# A helical minibinder against trafficking protein particle complex subunit 2-like protein

The starting design is a 63-residue minibinder that lays two helices against its target, the trafficking protein particle complex subunit 2-like protein from Cucujiformia. All structures and outcomes here come from computed predictions of the interface, not from measurements.

Target sequence: MAVCAAIIGKDNSSKFFVTLNPDEELHFQYKVLSSLDIIEDKLATGTKGGADTKELYLGMLLSLETYKIYGYVTNTKIKFVIVVDSTNVVLRDNEIRSMFRKIHSEFADIVSNPFYIPGEPIISKNFTTSMKNIMTGTV

Starting design: SEEEIRRIEDIIRRYEEALAEAEEELRRRGGDSKYLRRWINNLRFMLDFRRRQLAEEKAELAN

Structure prediction before any mutation:
């Protein structure tokens, strides 16, 4: 399962963050921020998920001893980052892609809401619950 | 939901502590760190995010 998910705007400002491990929240924040440089490098060199620049999934950004960090960039340059616990569960690439597609669908739904102010943080209990369900595979 | 409020308050305190440490370190370096400024900006954003989240939880509890 993913233990952390973040949504980061085109301007690299954070729009949403959730973790299942609250004691490690600041550690995950630092790792997510560090991965932004890697995302920016991939976008600048045109190596976004391989030779085809149309793929949104960026693949693994960082591999740490107990965590792996994956990235995804929408056509509007919104960045999604997930942190996956890799000590006891091995997620396959298709499972990571599926998580990002579900996250993208939930993001699209909330930004289409007429009460959402574009560019603002996402502060919604329902959205947080949906994100946690995607992260744990309970959707 | 009183448990969730206490969790959010604790997270805010931890962010406040981290921000104070980062701002002190930036001062020591004479402001000369792009990465530390980015970290500080992120901590400030997360404080605002968590403070808004806390206000939402308190409003829900009051109903």
């Amino acid at each position: 399962m993913a233990v952390c998910a973040a949504i980061i705007g085109k301007d690299n400002s954070s729009k949403f963050f959730v973790t299942l491990n609250p004691d490690e929240e600041l550690h995950f924040q630092y790792k997510v921020l560090s991965s932004l440089d890697i995302i920016e490098d991939k976008l600048a060199t045109g190596t976004k998920g391989g030779a085809d620049t149309k793929e949104l999934y960026l693949g693994m950004l960082l591999s740490l001893e107990t965590y792996k960090i994956y990235g995804y960039v929408t056509n509007t340059k919104i960045k999604f980052v997930i942190v996956v616990d890799s000590t006891n569960v091995v997620l396959r690439d298709n499972e990571i892609r599926s998580m990002f597609r579900k996250i993208h669908s939930e993001f699209a739904d909330i930004v289409s809401n007429p009460f959402y102010i574009p560019g603002e943080p996402i502060i919604s209990k329902n959205f947080t619950t949906s994100m946690k369900n995607i992260m744990t595979g309970t959707v | 939901s009183e448990e969730e409020i206490r969790r959010i308050e604790d997270i805010i305190r931890r962010y406040e502590e981290a921000l104070a440490e980062a701002e002190e370190e930036l001062r020591r370096r004479g402001g000369d760190s792009k990465y530390l400024r980015r970290w500080i900006n992120n901590l400030r954003f997360m404080l605002d995010f968590r403070r808004r989240q806390l206000a939402e939880e308190k409003a829900e509890l009051a109903n």

On the binder's first helix, Tyr15 hydrogen-bonds to target Glu25 and Gln29 and rests against target Leu26, while Arg14 reaches the backbone of target Pro22 and Asp23.

The second helix covers more ground. Binder Arg38, Trp39 and Asn42 meet the target helix that carries Gln29, Tyr30, Leu33 and Asp37. Binder Phe45, Met46 and Phe49 lie over target Ser14, Phe16, Phe17 and Pro121. Salt bridges join binder Arg50 to target Glu25, binder Arg52 to target Glu120, and binder Glu57 and Glu60 to target Lys125.

Each mutant is made from, and compared with, the best design so far, called the working design. Residues below belong to the binder unless marked as the target's.

## The target's strand and nearby acidic residues

Ser1→Tyr + Phe49→Gln is computed to be unfavorable. Position 1 has no lasting contact with either side chain. Phe49 lies against target Phe16 and Pro121, whereas glutamine holds neither, and the salt bridge from Arg52 to target Glu120 also disappears, along with some first-helix contacts. A polar amide is probably a poor cover for this nonpolar patch, though the two edits are not separated.

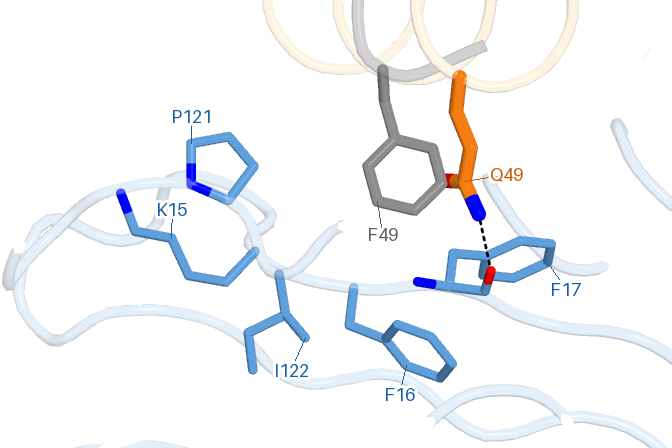
Phe49→Gln, with the old side chain in gray, the new one in orange, and target residues including Phe16 and Pro121 in blue. Each close-up shows one of several predicted models, with close polar atoms joined by dashes; the description keeps to bonds found in a majority of the models.

Ile11→Arg + Arg52→Met is expected to hurt badly. Ile11 ordinarily touches target Glu25, and Arg52 pairs with target Glu120 while leaning on target Ile123. Methionine cannot make that salt bridge, but the mutant has no reliable placement on the target, so the cause remains uncertain.

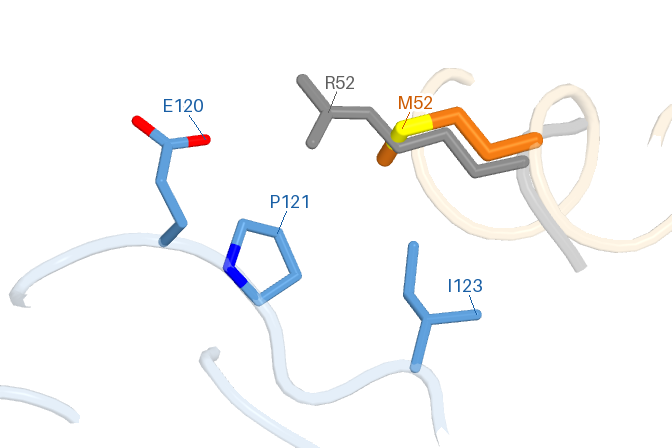
Arg52→Met beside target Glu120, Pro121 and Ile123.

For Leu43→Val + Arg50→Trp, the computed result is unfavorable. Leu43 only grazes target Leu26, while Arg50 offers a positive charge to target Glu25. Replacing that charge with a bulky neutral ring is the likelier problem, although the mutant's modelled position is too uncertain to confirm it.

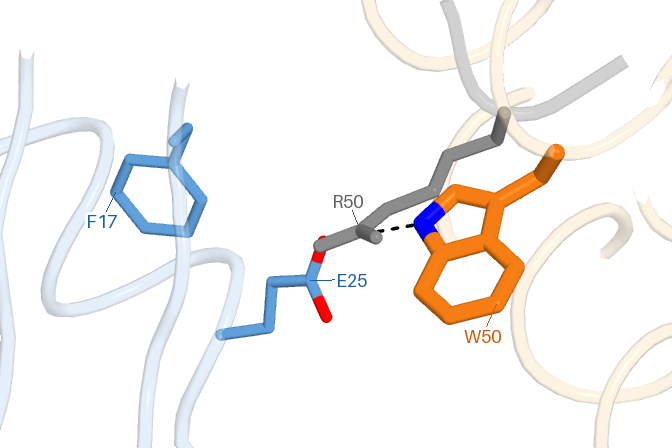
Arg50→Trp near target Phe17 and Glu25.

## Along the target helix

Trp39→Phe + Asn42→Asp is computed to be strongly unfavorable. In the working design, Trp39 spreads across target Gln29, Tyr30 and Leu33, and Asn42 hydrogen-bonds to target Ser14 and Gln29. Phenylalanine offers less surface, and aspartate replaces an amide that can donate hydrogen bonds with a charged group that only accepts them. Either could matter, and no dependable structure emerges to tell them apart.

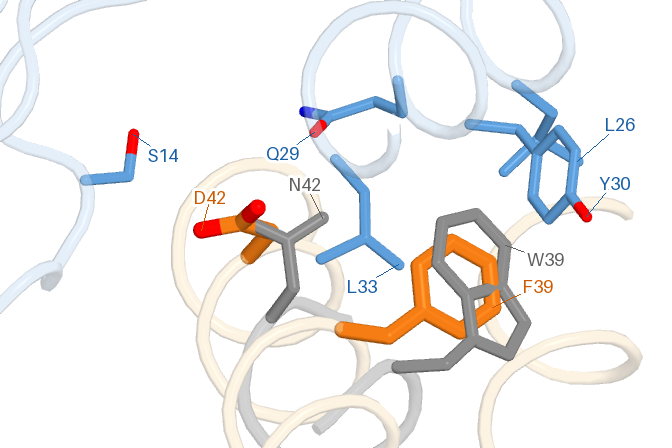
Trp39→Phe + Asn42→Asp with target Ser14, Gln29, Tyr30 and Leu33.

Tyr15→Arg + Tyr35→Trp is expected to hurt. Tyr35 merely brushes target Asp37, but Tyr15 combines ring packing with hydrogen bonds to target Glu25 and Gln29. A flexible arginine may be unable to do both jobs, even with an acidic partner nearby. This is inferred from the old contacts, since the new ones cannot be assigned with confidence.

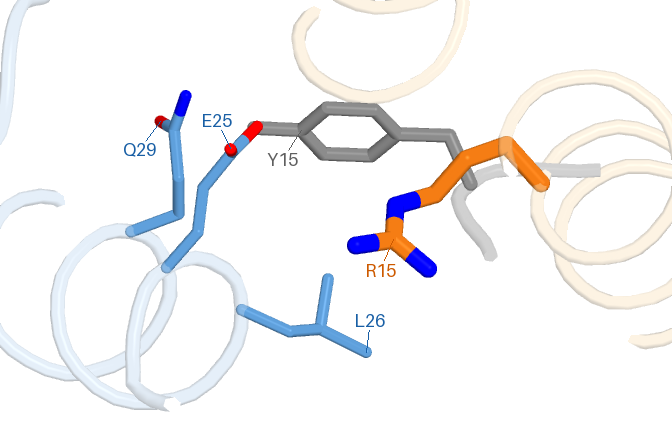
Tyr15→Arg facing target Glu25, Leu26 and Gln29.

Arg7→Ile + Tyr35→Phe is computed to be favorable, and both edits enter the working design. Position 7 makes no stable contact before or after. Without its hydroxyl, the ring at 35 settles against target Tyr30 and Leu33, which are suitable neighbors for a nonpolar side chain. That is the visible change, but it need not be the cause, as Ile7 could contribute indirectly.

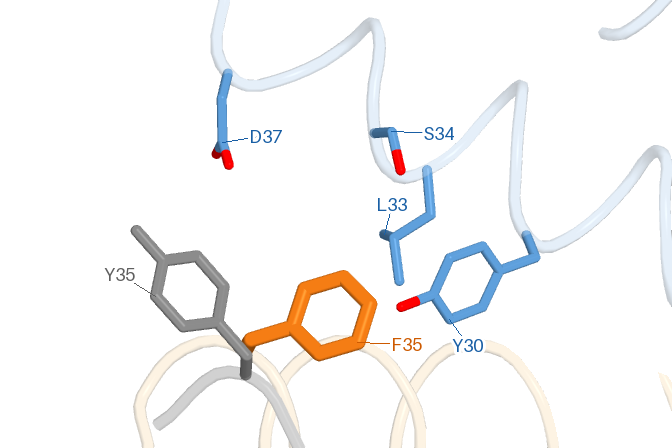
Tyr35→Phe alongside target Tyr30, Leu33 and Asp37.

With Arg14→Met + Tyr15→Lys, the computed effect is very unfavorable. Methionine's side chain cannot donate the hydrogen bond that Arg14 gives to the backbone of target Pro22, and lysine lacks the ring that covers target Glu25 and Leu26. The mutant cannot be placed reliably. Both positively charged replacements for Tyr15 point to a need for tyrosine, though each comes with another edit.

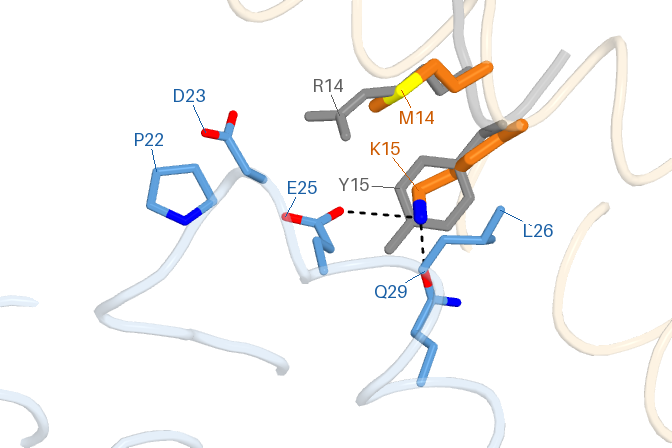
Arg14→Met + Tyr15→Lys with target Pro22, Asp23, Glu25, Leu26 and Gln29.

Arg38→Glu + Gln53→Tyr is expected to hurt. Arg38 forms salt bridges with target Asp37 and Glu40 and lies along target Leu33, whereas glutamate keeps only a faint touch on the leucine. Tyr53 gains no more than a glancing contact with target Lys125. Bringing a negative charge toward an acidic patch is a plausible cost, but the tyrosine may share the responsibility.

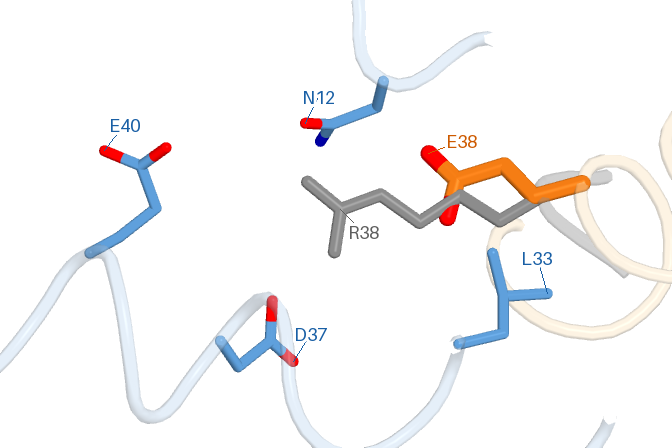
Arg38→Glu near target Leu33, Asp37 and Glu40.

On its own, Arg50→Glu is computed to be unfavorable. The salt bridge to target Glu25 gives way to two negative charges close together. Because nothing else is edited, the effect belongs to position 50, and attraction turning into repulsion is the natural reading.

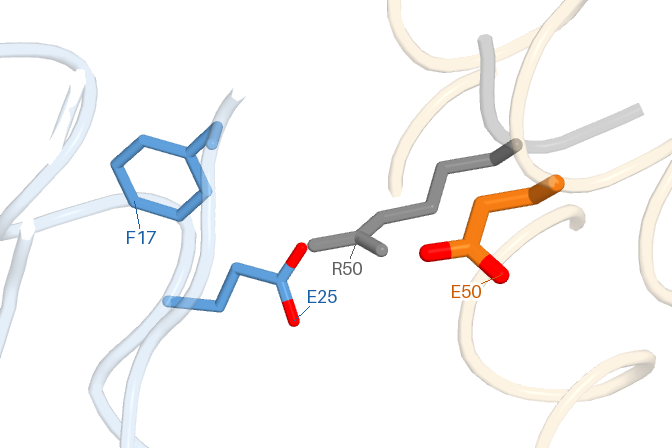
Arg50→Glu beside target Phe17 and Glu25.

The pair Arg38→Tyr + Trp39→Leu is expected to hurt. Tyr38 touches target Asn12 in place of the acidic patch. Leu39 retains target Tyr30 and Leu33 but no longer reaches target Leu26 or Gln29, and Phe35 also slips off target Tyr30. As with phenylalanine at 39, a smaller side chain may cover too little of the helix, although neither mutant isolates that position.

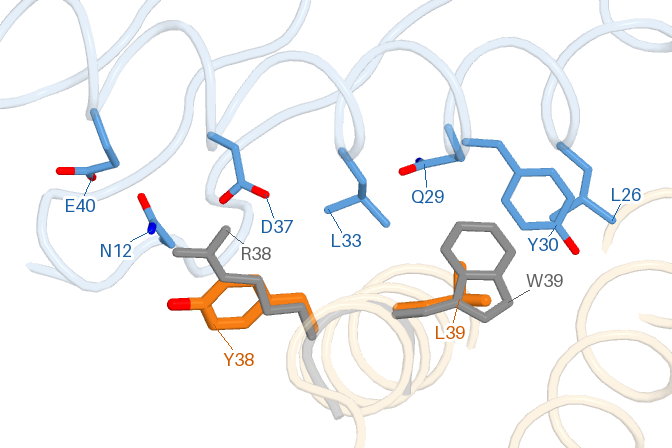
Arg38→Tyr + Trp39→Leu with target Asn12, Leu26, Gln29, Tyr30, Leu33 and Asp37.

## The target's loops and the edges of the interface

Arg50→Ala + Arg52→Ile is computed to be unfavorable. Isoleucine preserves the contact between position 52 and target Ile123, but alanine leaves target Glu25 without its salt bridge. This fits the other replacements of Arg50, all of which remove its positive charge, though a cost at 52 cannot be excluded.

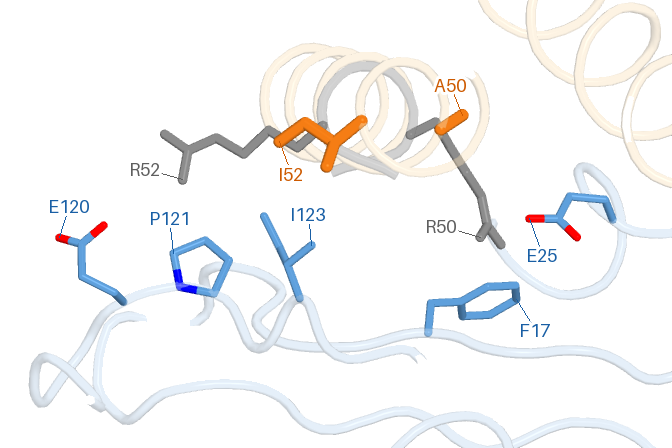
Arg50→Ala + Arg52→Ile with target Glu25, Glu120 and Ile123.

Phe45→Asp is expected to help greatly, and it is carried forward. The phenylalanine only skims target Ser14 and Lys15. Aspartate fits against target Ser13 and hydrogen-bonds to the backbone of target Ser14. Elsewhere, Arg50 gains a hydrogen bond to the backbone of target Phe17, while Asp10 comes near the like charge of target Asp23. The loop seems to suit a short hydrogen-bond acceptor better than a large ring with little to rest on.

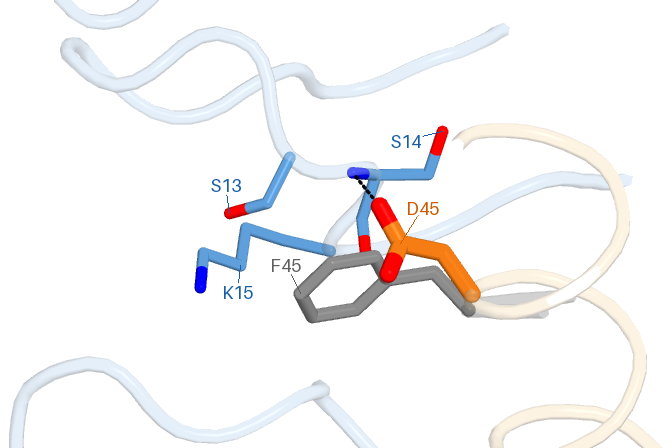
Phe45→Asp at target Ser13, Ser14 and Lys15.

The computed outcome of Phe49→Trp + Arg52→Glu is unfavorable. Tryptophan keeps target Phe16 and Ile123, adds target Phe17 and Pro121, and hydrogen-bonds to the backbone of target Ile122. However, Glu52 loses the salt bridge to target Glu120, Asp45 loses its backbone hydrogen bond, and Met46 shifts from target Phe17 to target Ser14. The charge reversal may be responsible, or the larger ring may displace its neighbors. Extra contacts at one position do not guarantee a better interface.

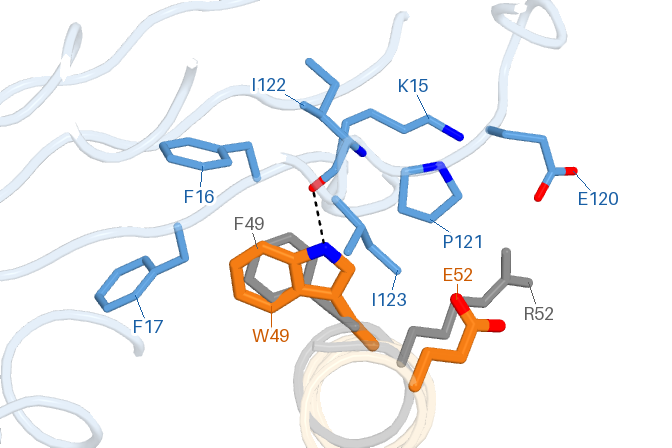
Phe49→Trp + Arg52→Glu with target Phe16, Phe17, Glu120, Pro121, Ile122 and Ile123.

Arg38→Gln is computed to be roughly neutral, so the working design keeps its arginine. Glutamine gives up the salt bridges to target Asp37 and Glu40 and makes only marginal contact with the helix. Those bridges therefore appear dispensable here. The earlier mutants at 38 may owe their outcomes more to the side chain introduced, or to the accompanying edit, than to the loss of arginine.

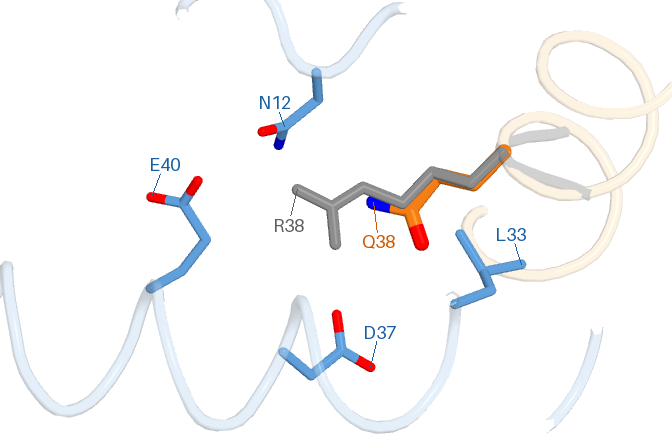
Arg38→Gln beside target Leu33, Asp37 and Glu40.

Phe49→Ile + Gln53→Glu is expected to help, and the working design takes both edits. Ile49 leaves target Phe16, keeps target Ile123 and picks up target Lys15 and Pro121. Glu53 rests on target Ile123, which glutamine hardly reached, and Asp45 adds packing against target Ser14. A compact, branched hydrophobic residue may let this stretch sit more snugly on the loops, but the credit belongs to the pair.

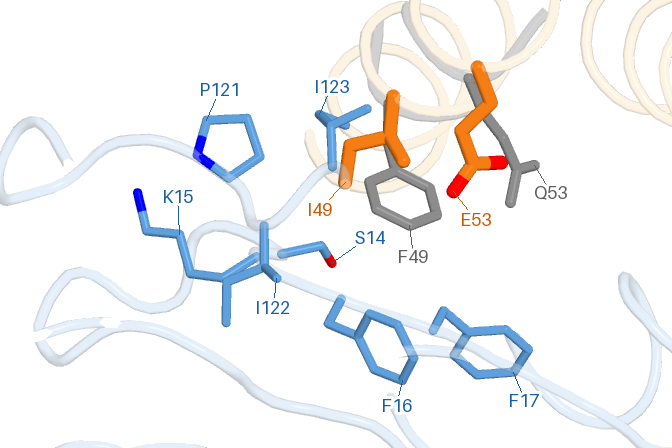
Phe49→Ile + Gln53→Glu with target Lys15, Phe16, Pro121 and Ile123.

Glu17→Arg + Glu53→Asn is expected to make little difference and is not retained. Position 17 has no persistent target contact with either charge, and the shorter Asn53 nearly loses target Ile123. Unless the edits offset each other, close packing at 53 matters little, which hints that Ile49 is the more useful half of the preceding pair.

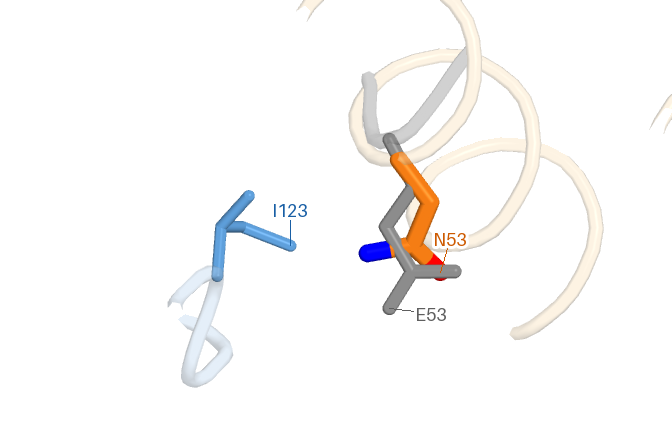
Glu53→Asn next to target Ile123.

Phe35→Val leaves the computed outcome about the same, and phenylalanine stays. Valine has no steady hold on target Tyr30 or Leu33, and Arg38 also comes away from that leucine. The ring's packing thus seems optional in this design, a reason for caution in crediting it with the gain from Arg7→Ile + Tyr35→Phe.

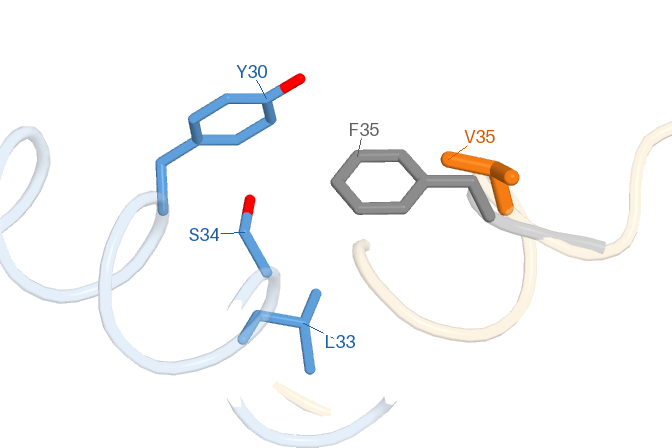
Phe35→Val near target Tyr30, Leu33 and Ser34.

Asp45→Tyr + Arg52→Glu is expected to hurt severely. Tyr45 touches target Ser14 and Pro121 but lacks the backbone hydrogen bond, and Glu52 loses both target Glu120 and Ile123. More distant salt bridges vanish too, from Glu4 to target Lys125 and from Arg38 to target Glu40. Returning a ring to the serine loop and placing an acid near target Glu120 probably both contribute.

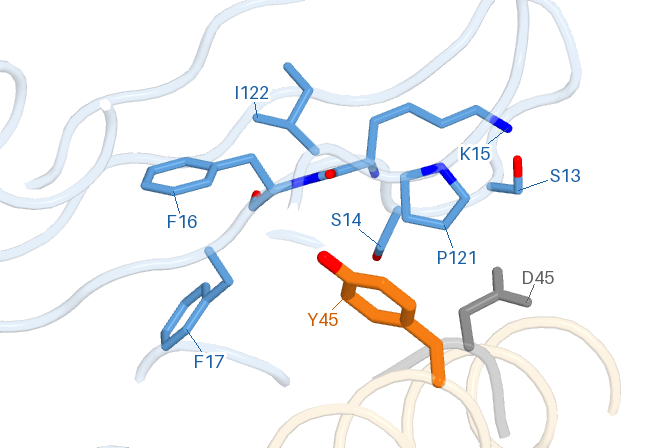
Asp45→Tyr with target Ser13, Ser14 and Pro121.

For Glu57→Asp, the computed effect is neutral, and the working design is unchanged. Both side chains form a salt bridge with target Lys125. The flexible lysine can presumably accommodate a partner that is one methylene shorter.

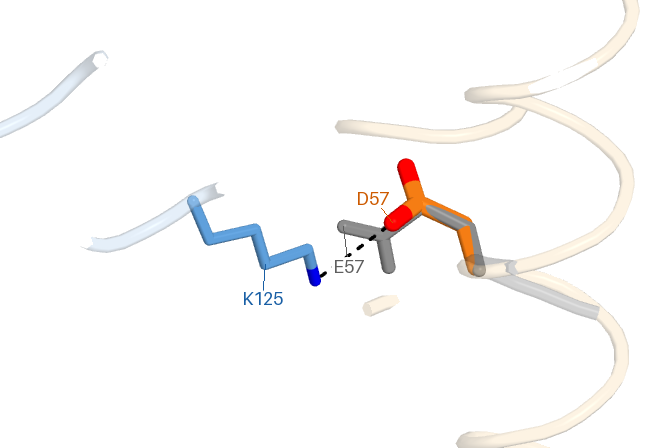
Glu57→Asp beside target Lys125.

## The whole interface

The best design overall carries Arg7→Ile + Tyr35→Phe + Phe45→Asp + Phe49→Ile + Gln53→Glu. It is computed to be far more favorable than the starting design, and its interface is predicted with confidence.

Final design: SEEEIRIIEDIIRRYEEALAEAEEELRRRGGDSKFLRRWINNLRDMLDIRRRELAEEKAELAN

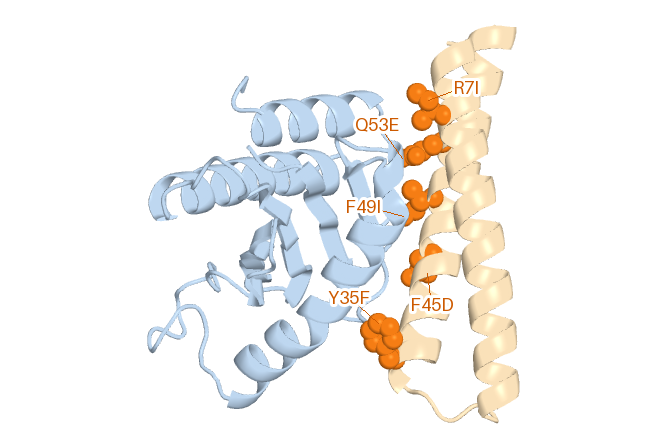
The final complex, with the target in pale blue, the binder in pale orange, and side chains that differ from the start as orange spheres.

At the target's Ser13–Ser14 loop, the predictions favor a short hydrogen-bond acceptor at binder position 45. Aspartate there is the clearest gain traced to a single edit. Nearby, they favor a moderately sized hydrophobic residue at 49, such as isoleucine, against target Pro121 and Ile123, while Met46 covers target Phe17.

Along the target helix, the favored designs keep Tyr15 and Trp39 for broad aromatic packing, with Tyr15 and Asn42 hydrogen-bonding to target Gln29. They also answer the target's acidic residues with arginines: Arg14 for target Asp23, Arg50 for target Glu25 and Arg52 for target Glu120. Of these positions, only 50 is tested alone. The edges look more tolerant, accepting valine at 35, glutamine at 38, probably asparagine at 53, and either acid at 57 opposite target Lys125.

The predictions argue against an aromatic ring at 45 and a negative charge at 50. With less certainty, because the edits come in pairs, they also discourage acids at 38, 42 or 52, a positive side chain in place of Tyr15, a smaller residue in place of Trp39, and glutamine or tryptophan at 49.